A nanobody against a GIY-YIG nuclease family protein

The target is a GIY-YIG nuclease family protein from Eubacteriales, or possibly one domain of it, and the binder is a 126-residue nanobody.

Target sequence: MEWTLYLLKCADGSIYTGITKDLERRLRNHQEGKGAKYTRGRHPFSLHFTYKGLTYRQALQLEYIIRRLPHDKKEDLARYGTDYVLGLLTEK

Starting nanobody: QVQLQESGGGLVMTGGSLRLSCAVSGRTSGITIYAWFRQAPGKEREFVSGMNAGGSSKYSADSVKDRFTISRDKTKNTVYLQMNSLKPEDTAVYYCAALKASWTIVSRIPELYNYWGQGTQVTVSS

Backbone model:
């Protein structure tokens, strides 16, 4: 229950989706250019969305689902709220 | 332990300009990010513009980029929002916010900010 999903909005308007156990260190890596390959060369960033308190499996599931969302859905994610994110984690 | 006080709001005509000020006082060491948010009636608080405390990184919402500029005077410990080419859609209460963090990436998430001012009203008439 220690994983965080986060979204970064890049300078070109694209949205990077990541998961981490240490958001602060991960954000420092991104700002120093040591982050993901996708974000290389797309500075500056803004932190667009976070969701904390996930298990590793939940974080992986959310990362997969959210990466496949249309860009406009990713843009509006915070507006949809926690209930929307929890709905994406439906396991049956 | 950190106090933020906005000023400079008011009534302005479409196409006009205003400069908002946010006086920052108290235990300000450790603040890494300053930002402006706004809230129009019936809407949620939305990110407007932000910067790291050192001034090397600035980020503005798409709706105001090219028109609004955030800046900071370290000597006066004051954060500014220069608003040009104002539109009726910019009508809102504007809030100054500060975040103490170990990173300097500007955050668009209001819930992450530790300290908030009381807000200053900006009204843009046609």
């Amino acid at each position: 229950m220690e994983w965080t999903l986060y979204l970064l909005k890049c300078a070109d308007g694209s949205i990077y989706t990541g998961i981490t156990k240490d958001l602060e260190r991960r954000l420092r890596n991104h700002q120093e250019g040591k982050g993901a390959k996708y974000t290389r060369g797309r500075h500056p960033f803004s932190l667009h969305f976070t969701y904390k308190g996930l298990t590793y499996r939940q974080a992986l599931q959310l990362e997969y689902i959210i990466r496949r969302l249309p860009h406009d859905k990713k843009e509006d994610l915070a507006r949809y709220g926690t209930d929307y994110v929890l709905g994406l984690l439906t396991e049956k | 332990q950190v106090q933020l006080q906005e000023s400079g709001g008011g009534l302005v005509m479409t196409g006009g300009s205003l400069r908002l000020s946010c006086a920052v006082s108290g235990r300000t060491s450790g603040i890494t990010i300053y930002a402006w948010f706004r809230q129009a009636p019936g809407k949620e608080r939305e990110f407007v513009s932000g910067m790291n405390a050192g001034g090397s990184s600035k980020y503005s919402a798409d709706s105001v980029k090219d028109r609004f500029t955030i800046s900071r005077d370290k000597t006066k410990n004051t954060v500014y929002l220069q608003m040009n080419s104002l539109k009726p859609e910019d009508t809102a209460v504007y809030y100054c916010a500060a975040l103490k963090a170990s990173w300097t990436i500007v955050s668009r998430i209001p819930e992450l900010y530790n300290y908030w001012g009381q807000g200053t009203q900006v009204t843009v008439s046609s």

The site on the target combines a helix bearing Glu24, Leu27, Arg28 and Gln31, a loop bearing Phe45, and a strand running from Ser46 to Thr50, with Lys9 and Glu75 nearby. The nanobody meets it mostly through CDR3, helped by Tyr59 in CDR2 and framework Asp62. Numbering is sequential along each chain and follows no antibody scheme.

All structures and binding outcomes here are computed, and none has been measured. Each step edits the binder and is compared with the incumbent, the best design so far.

We begin with S102Y in CDR3, which is predicted to be strongly unfavorable. The binder's Ser102 hydrogen-bonds to Glu24 and Arg28 on the target helix, whereas the tyrosine variant has no reliable pose. Probably a large ring cannot put its hydroxyl where serine does.

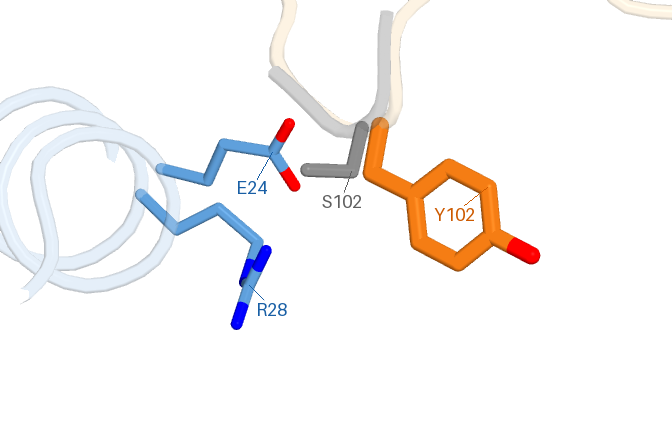
S102Y overlaid on the incumbent's pose near target Glu24 and Arg28, with the old side chain gray, the new one orange and the target's residues blue. In every panel, a dashed line is a polar contact in that particular model; the text counts only contacts that most of the models share.

Next, T104R+V106D+R108Q in CDR3 likely gives a far poorer binder than the incumbent. Thr104 hydrogen-bonds to the target's Gln31, while Val106 and Arg108 pair their backbones with that of target Leu47. The variant cannot be placed with confidence. Aspartate suits strand-like pairing poorly, but the three edits cannot be separated.

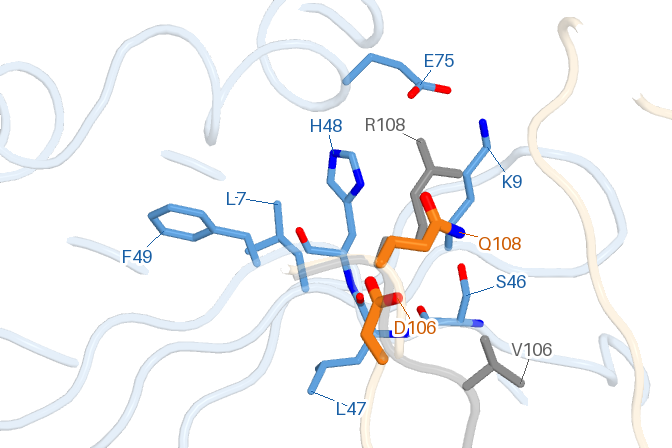
R108Q and V106D overlaid on the incumbent's pose, near target Lys9 and Ser46 to Phe49.

I109V leaves the binder about equally good in the prediction. Ile109, in CDR3, lies against the target strand from Leu47 to Thr50, and the shorter valine keeps only Phe49. The extra reach apparently adds little, and the incumbent keeps its isoleucine.

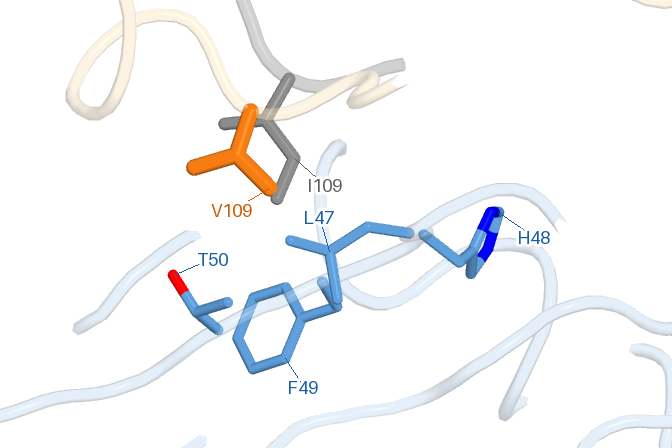
I109V beside target Leu47, His48, Phe49 and Thr50.

The computed effect of I105G+S107W+L112F, all in CDR3, is strongly unfavorable. Ile105 nestles among the target's Leu27, Gln31, Phe45 and Ser46, while Ser107 and Leu112 only graze Leu47. No convincing complex emerges. Glycine would strip away hydrophobic packing and the new rings could crowd the loop, so either might be responsible.

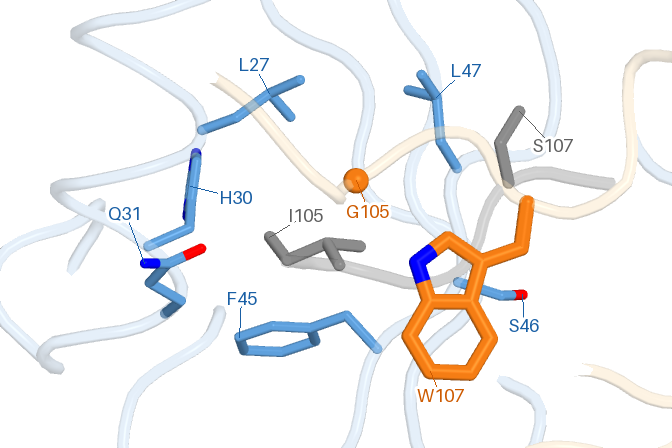
I105G and S107W overlaid on the incumbent's pose, near target Leu27, Gln31, Phe45 and Leu47.

With Y59F+S102N+V106I, we likely have a much poorer binder. The edits look mild, but they remove the hydroxyl from Tyr59, which rests on target Phe45 and Ser46, replace the serine bonded to Glu24 and Arg28, and enlarge the valine paired with Leu47. The pose becomes uncertain, and no single edit can be blamed.

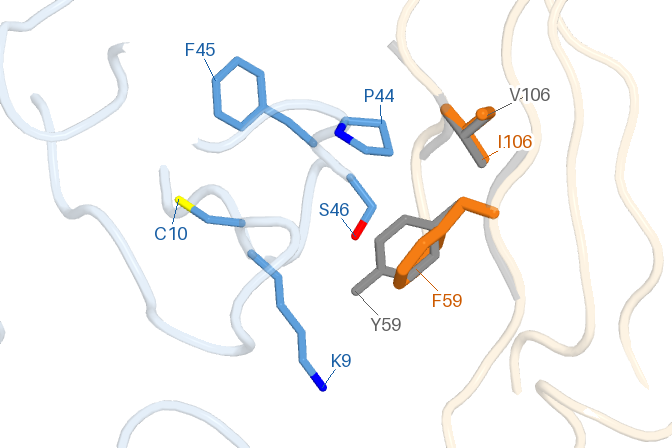
Y59F and V106I overlaid on the incumbent's pose, with target Lys9, Phe45 and Ser46.

R108K leaves predicted binding about as strong as before. Lysine keeps arginine's backbone pairing with Leu47 and its packing on Ser46 and His48, and adds a hydrogen bond to His48. It also keeps a positive charge near the target's Lys9, so the likely repulsion persists. The edit is not retained.

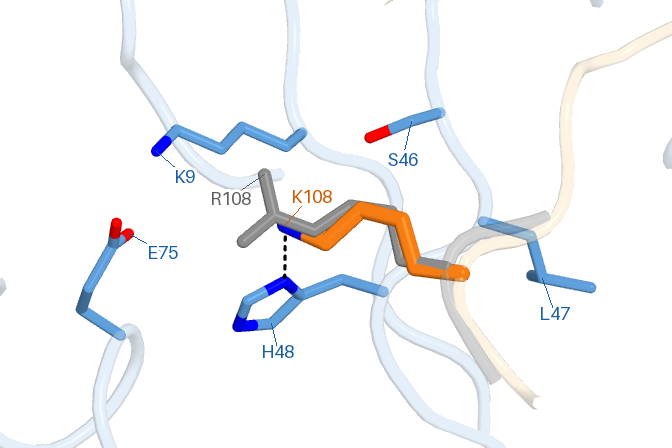
R108K near target Lys9, Ser46, Leu47 and His48.

V106A is strongly unfavorable in the model. The valine's only steady contact is its backbone hydrogen bond to target Leu47, which alanine could also make, yet the variant has no dependable pose. The contacts do not explain this. One possibility is that the beta-branched side chain holds CDR3 in the shape that pairing requires.

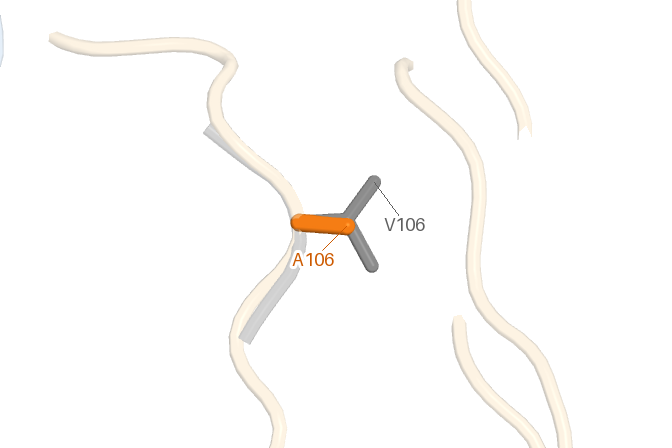
V106A, with no target residue close enough to be drawn.

L112N likely makes a better binder, and this variant becomes the incumbent. Leucine and asparagine both just brush the target's Leu47, so the contacts at this position offer no explanation. A polar residue may simply suit this part of CDR3 better.

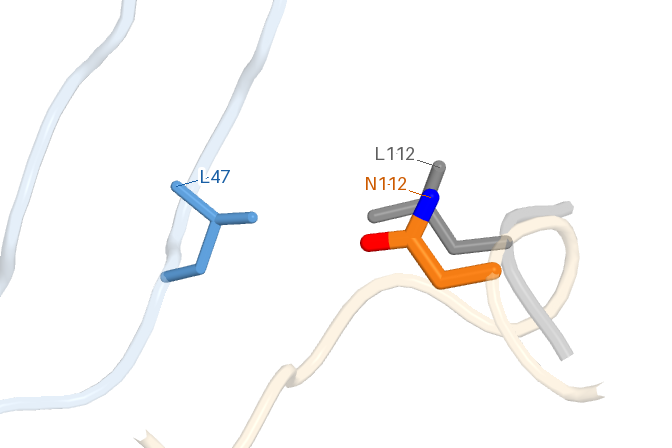
L112N beside target Leu47.

S102G leaves the binder far weaker by prediction. Glycine has no hydroxyl to offer target Glu24 and Arg28, and no reliable pose is found. Since tyrosine also fares badly, avoiding bulk is not enough. The position seems to need a small side chain that can both donate and accept hydrogen bonds.

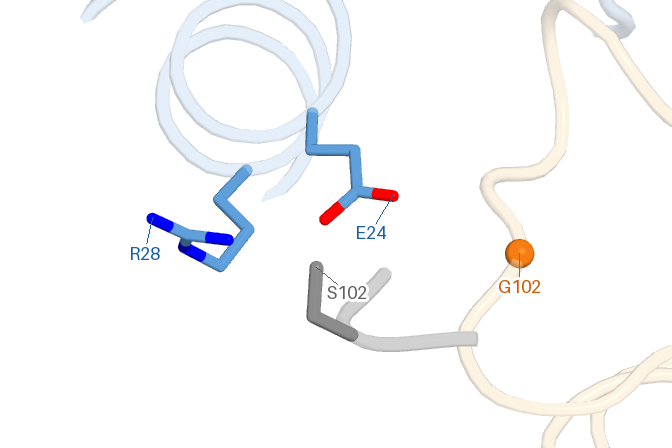
S102G overlaid on the incumbent's pose, near target Glu24 and Arg28.

T104S has essentially no predicted effect. Serine preserves both the backbone and the side-chain hydrogen bonding to the target's Gln31, which suggests that threonine's methyl group is dispensable. The incumbent stays as it is.

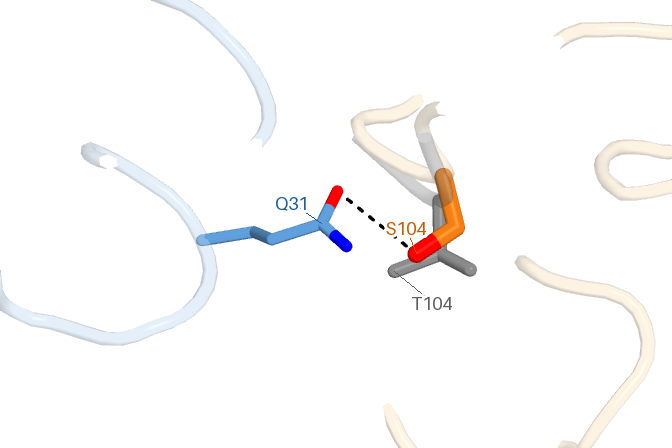
T104S beside target Gln31.

Y59N+S102V+I105Y likely produces a far poorer binder than the incumbent. It removes the ring that now lies against target Lys9, Phase-adjacent Ser46 and Phe45, takes away the Ser102 hydroxyl, and puts a large aromatic where Ile105 fits between helix and loop. The complex cannot be modelled with confidence. Losing Ser102 might suffice, so we learn little about the other two positions.

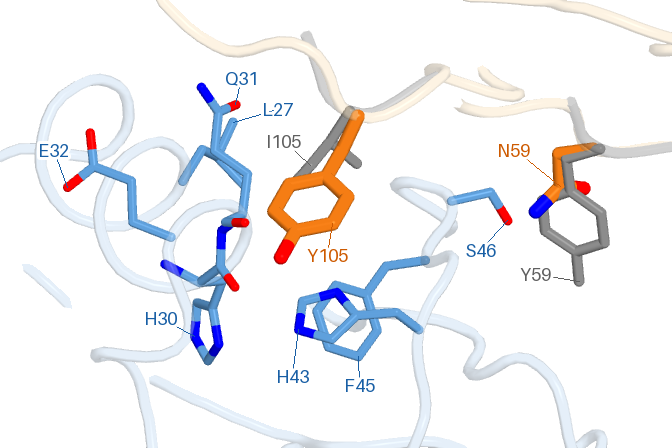
I105Y and Y59N overlaid on the incumbent's pose, near target Leu27, Gln31, Phe45 and Ser46.

R108T leaves the binder stronger in the prediction and is carried forward. Threonine gives up arginine's packing on Ser46 and Leu47 and its hydrogen bond to His48, but still rests against His48. It keeps the backbone pairing with Leu47 and adds a hydrogen bond from its side chain to that backbone. The positive charge near target Lys9 is gone, and binder Tyr59 trades its contact with Phe45 for one with His48.

Charge relief and the new bond plausibly both help, which fits the lack of gain with lysine. Glutamine also removes the charge, but was tried only alongside two other edits.

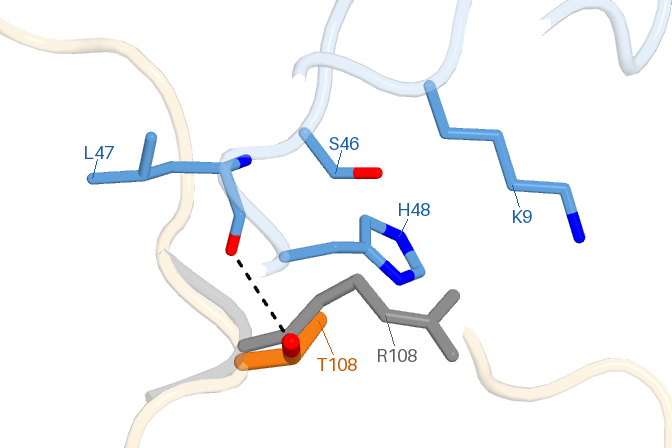
R108T near target Lys9, Ser46, Leu47 and His48.

K58V+T104S+E111S is computed to be favorable, and all three edits pass into the incumbent. Neither position 58 in CDR2 nor 111 in CDR3 touches the target steadily, before or after. Ser104 here keeps only the backbone hydrogen bond to Gln31, while binder Tyr59 gains a hydrogen bond and packing with target Lys9. T104S alone was neutral on an earlier incumbent, so the other edits may be acting indirectly, though neither is isolated.

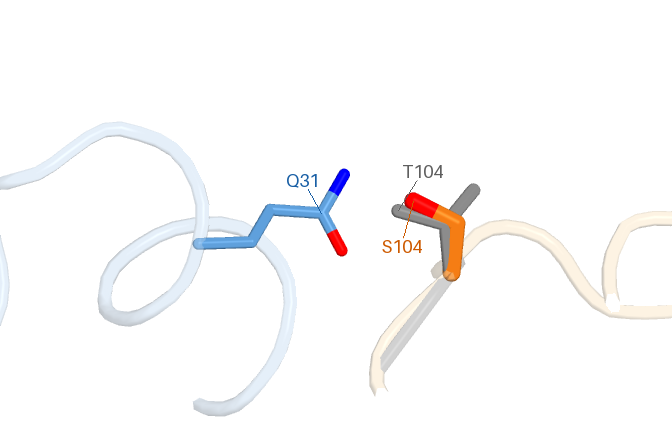
T104S beside target Gln31.

S104Y likely gives a poorer binder. Tyrosine keeps the backbone hydrogen bond to the target's Gln31 and even adds packing against it, so the contacts do not account for the decline. Given that serine and threonine both serve, a small side chain may fit the loop better.

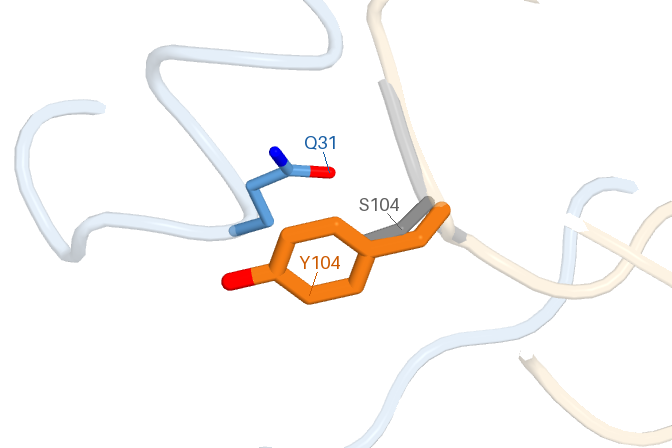
S104Y beside target Gln31.

I109L leaves the binder with weaker predicted binding. Leucine still touches target His48 and Phe49 but loses Leu47. That loss is unlikely to be the whole story, because valine lost it too at no apparent cost. Isoleucine and valine share a branch at the beta carbon, which may be what suits this position along the strand.

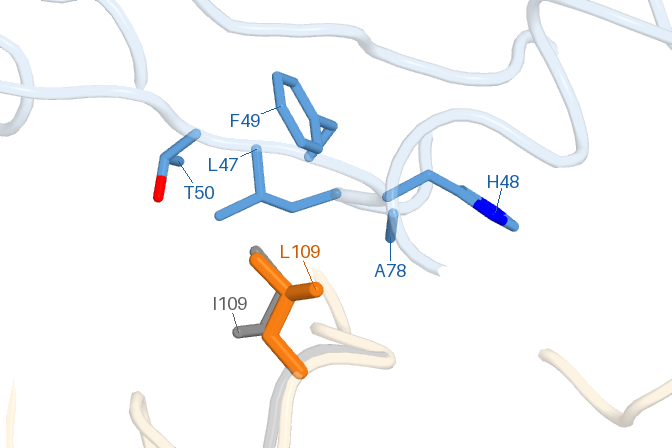
I109L beside target Leu47, His48, Phe49 and Thr50.

S107A is predicted to be strongly unfavorable. In the incumbent, Ser107 sits against the target's Leu47 without hydrogen-bonding to the target, yet removing its hydroxyl leaves no trustworthy pose. The interface contacts give no reason for this, and the hydroxyl may instead support CDR3 from within.

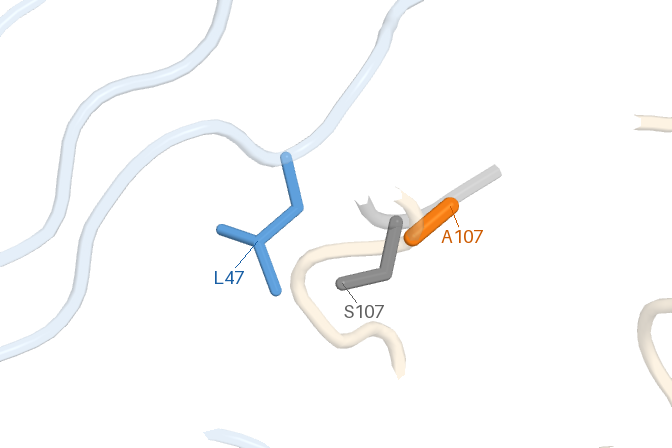
S107A overlaid on the incumbent's pose, beside target Leu47.

S102H+S104N+I105L likely makes a far poorer binder than the incumbent. It alters the serine bonded to target Glu24 and Arg28, the serine beside Gln31, and the isoleucine against Leu27 and Phe45. The resulting pose is too uncertain to read. The result agrees with the other replacements of Ser102, although the accompanying edits could contribute.

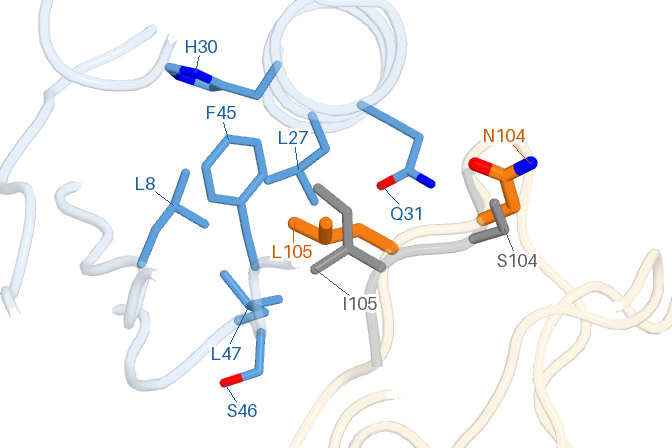
I105L and S104N in close-up, near target Leu27, Gln31, Phe45 and Ser46.

The best design overall carries K58V+T104S+R108T+E111S+L112N. It is predicted to bind far better than the starting nanobody, and its modelled interface is confident.

Final nanobody: QVQLQESGGGLVMTGGSLRLSCAVSGRTSGITIYAWFRQAPGKEREFVSGMNAGGSSVYSADSVKDRFTISRDKTKNTVYLQMNSLKPEDTAVYYCAALKASWSIVSTIPSNYNYWGQGTQVTVSS

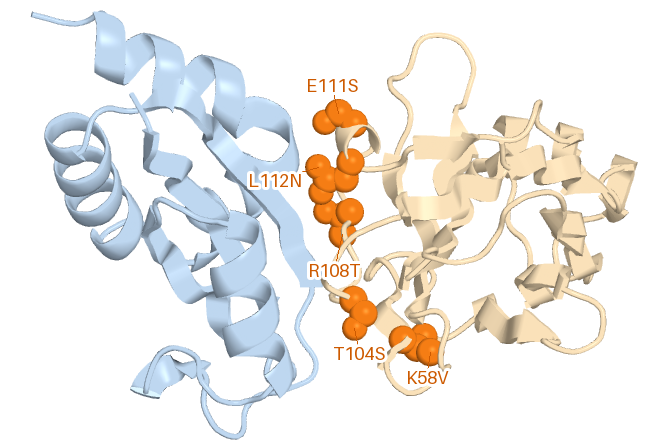
The whole final complex, with the target pale blue, the binder pale orange and the side chains that differ from the start as orange spheres.

Against this target, the predictions favor a CDR3 that meets the helix with small polar residues and pairs backbone to backbone with the strand. On the helix side, they favor serine at binder position 102 for Glu24 and Arg28, and serine or threonine at 104 for Gln31. Trp103 and Ile105 supply the hydrophobic packing around target Leu27, although Trp103 was never edited and Ile105 never alone.

Along the strand, they favor Val106 and Ser107 at target Leu47, a neutral threonine at 108 that bonds to the Leu47 backbone, and isoleucine or valine at 109 against Phe49. The target's Lys9 is met by a hydrogen bond from Tyr59 and a salt bridge from Asp62, neither tested in isolation. At the margin, asparagine is preferred to leucine at 112, while Val58 and Ser111 are supported only as part of a combination.

The predictions argue against replacing Ser102, trimming 106 or 107 to alanine, putting tyrosine at 104 or leucine at 109, and keeping a positive charge at 108 near the target's Lys9.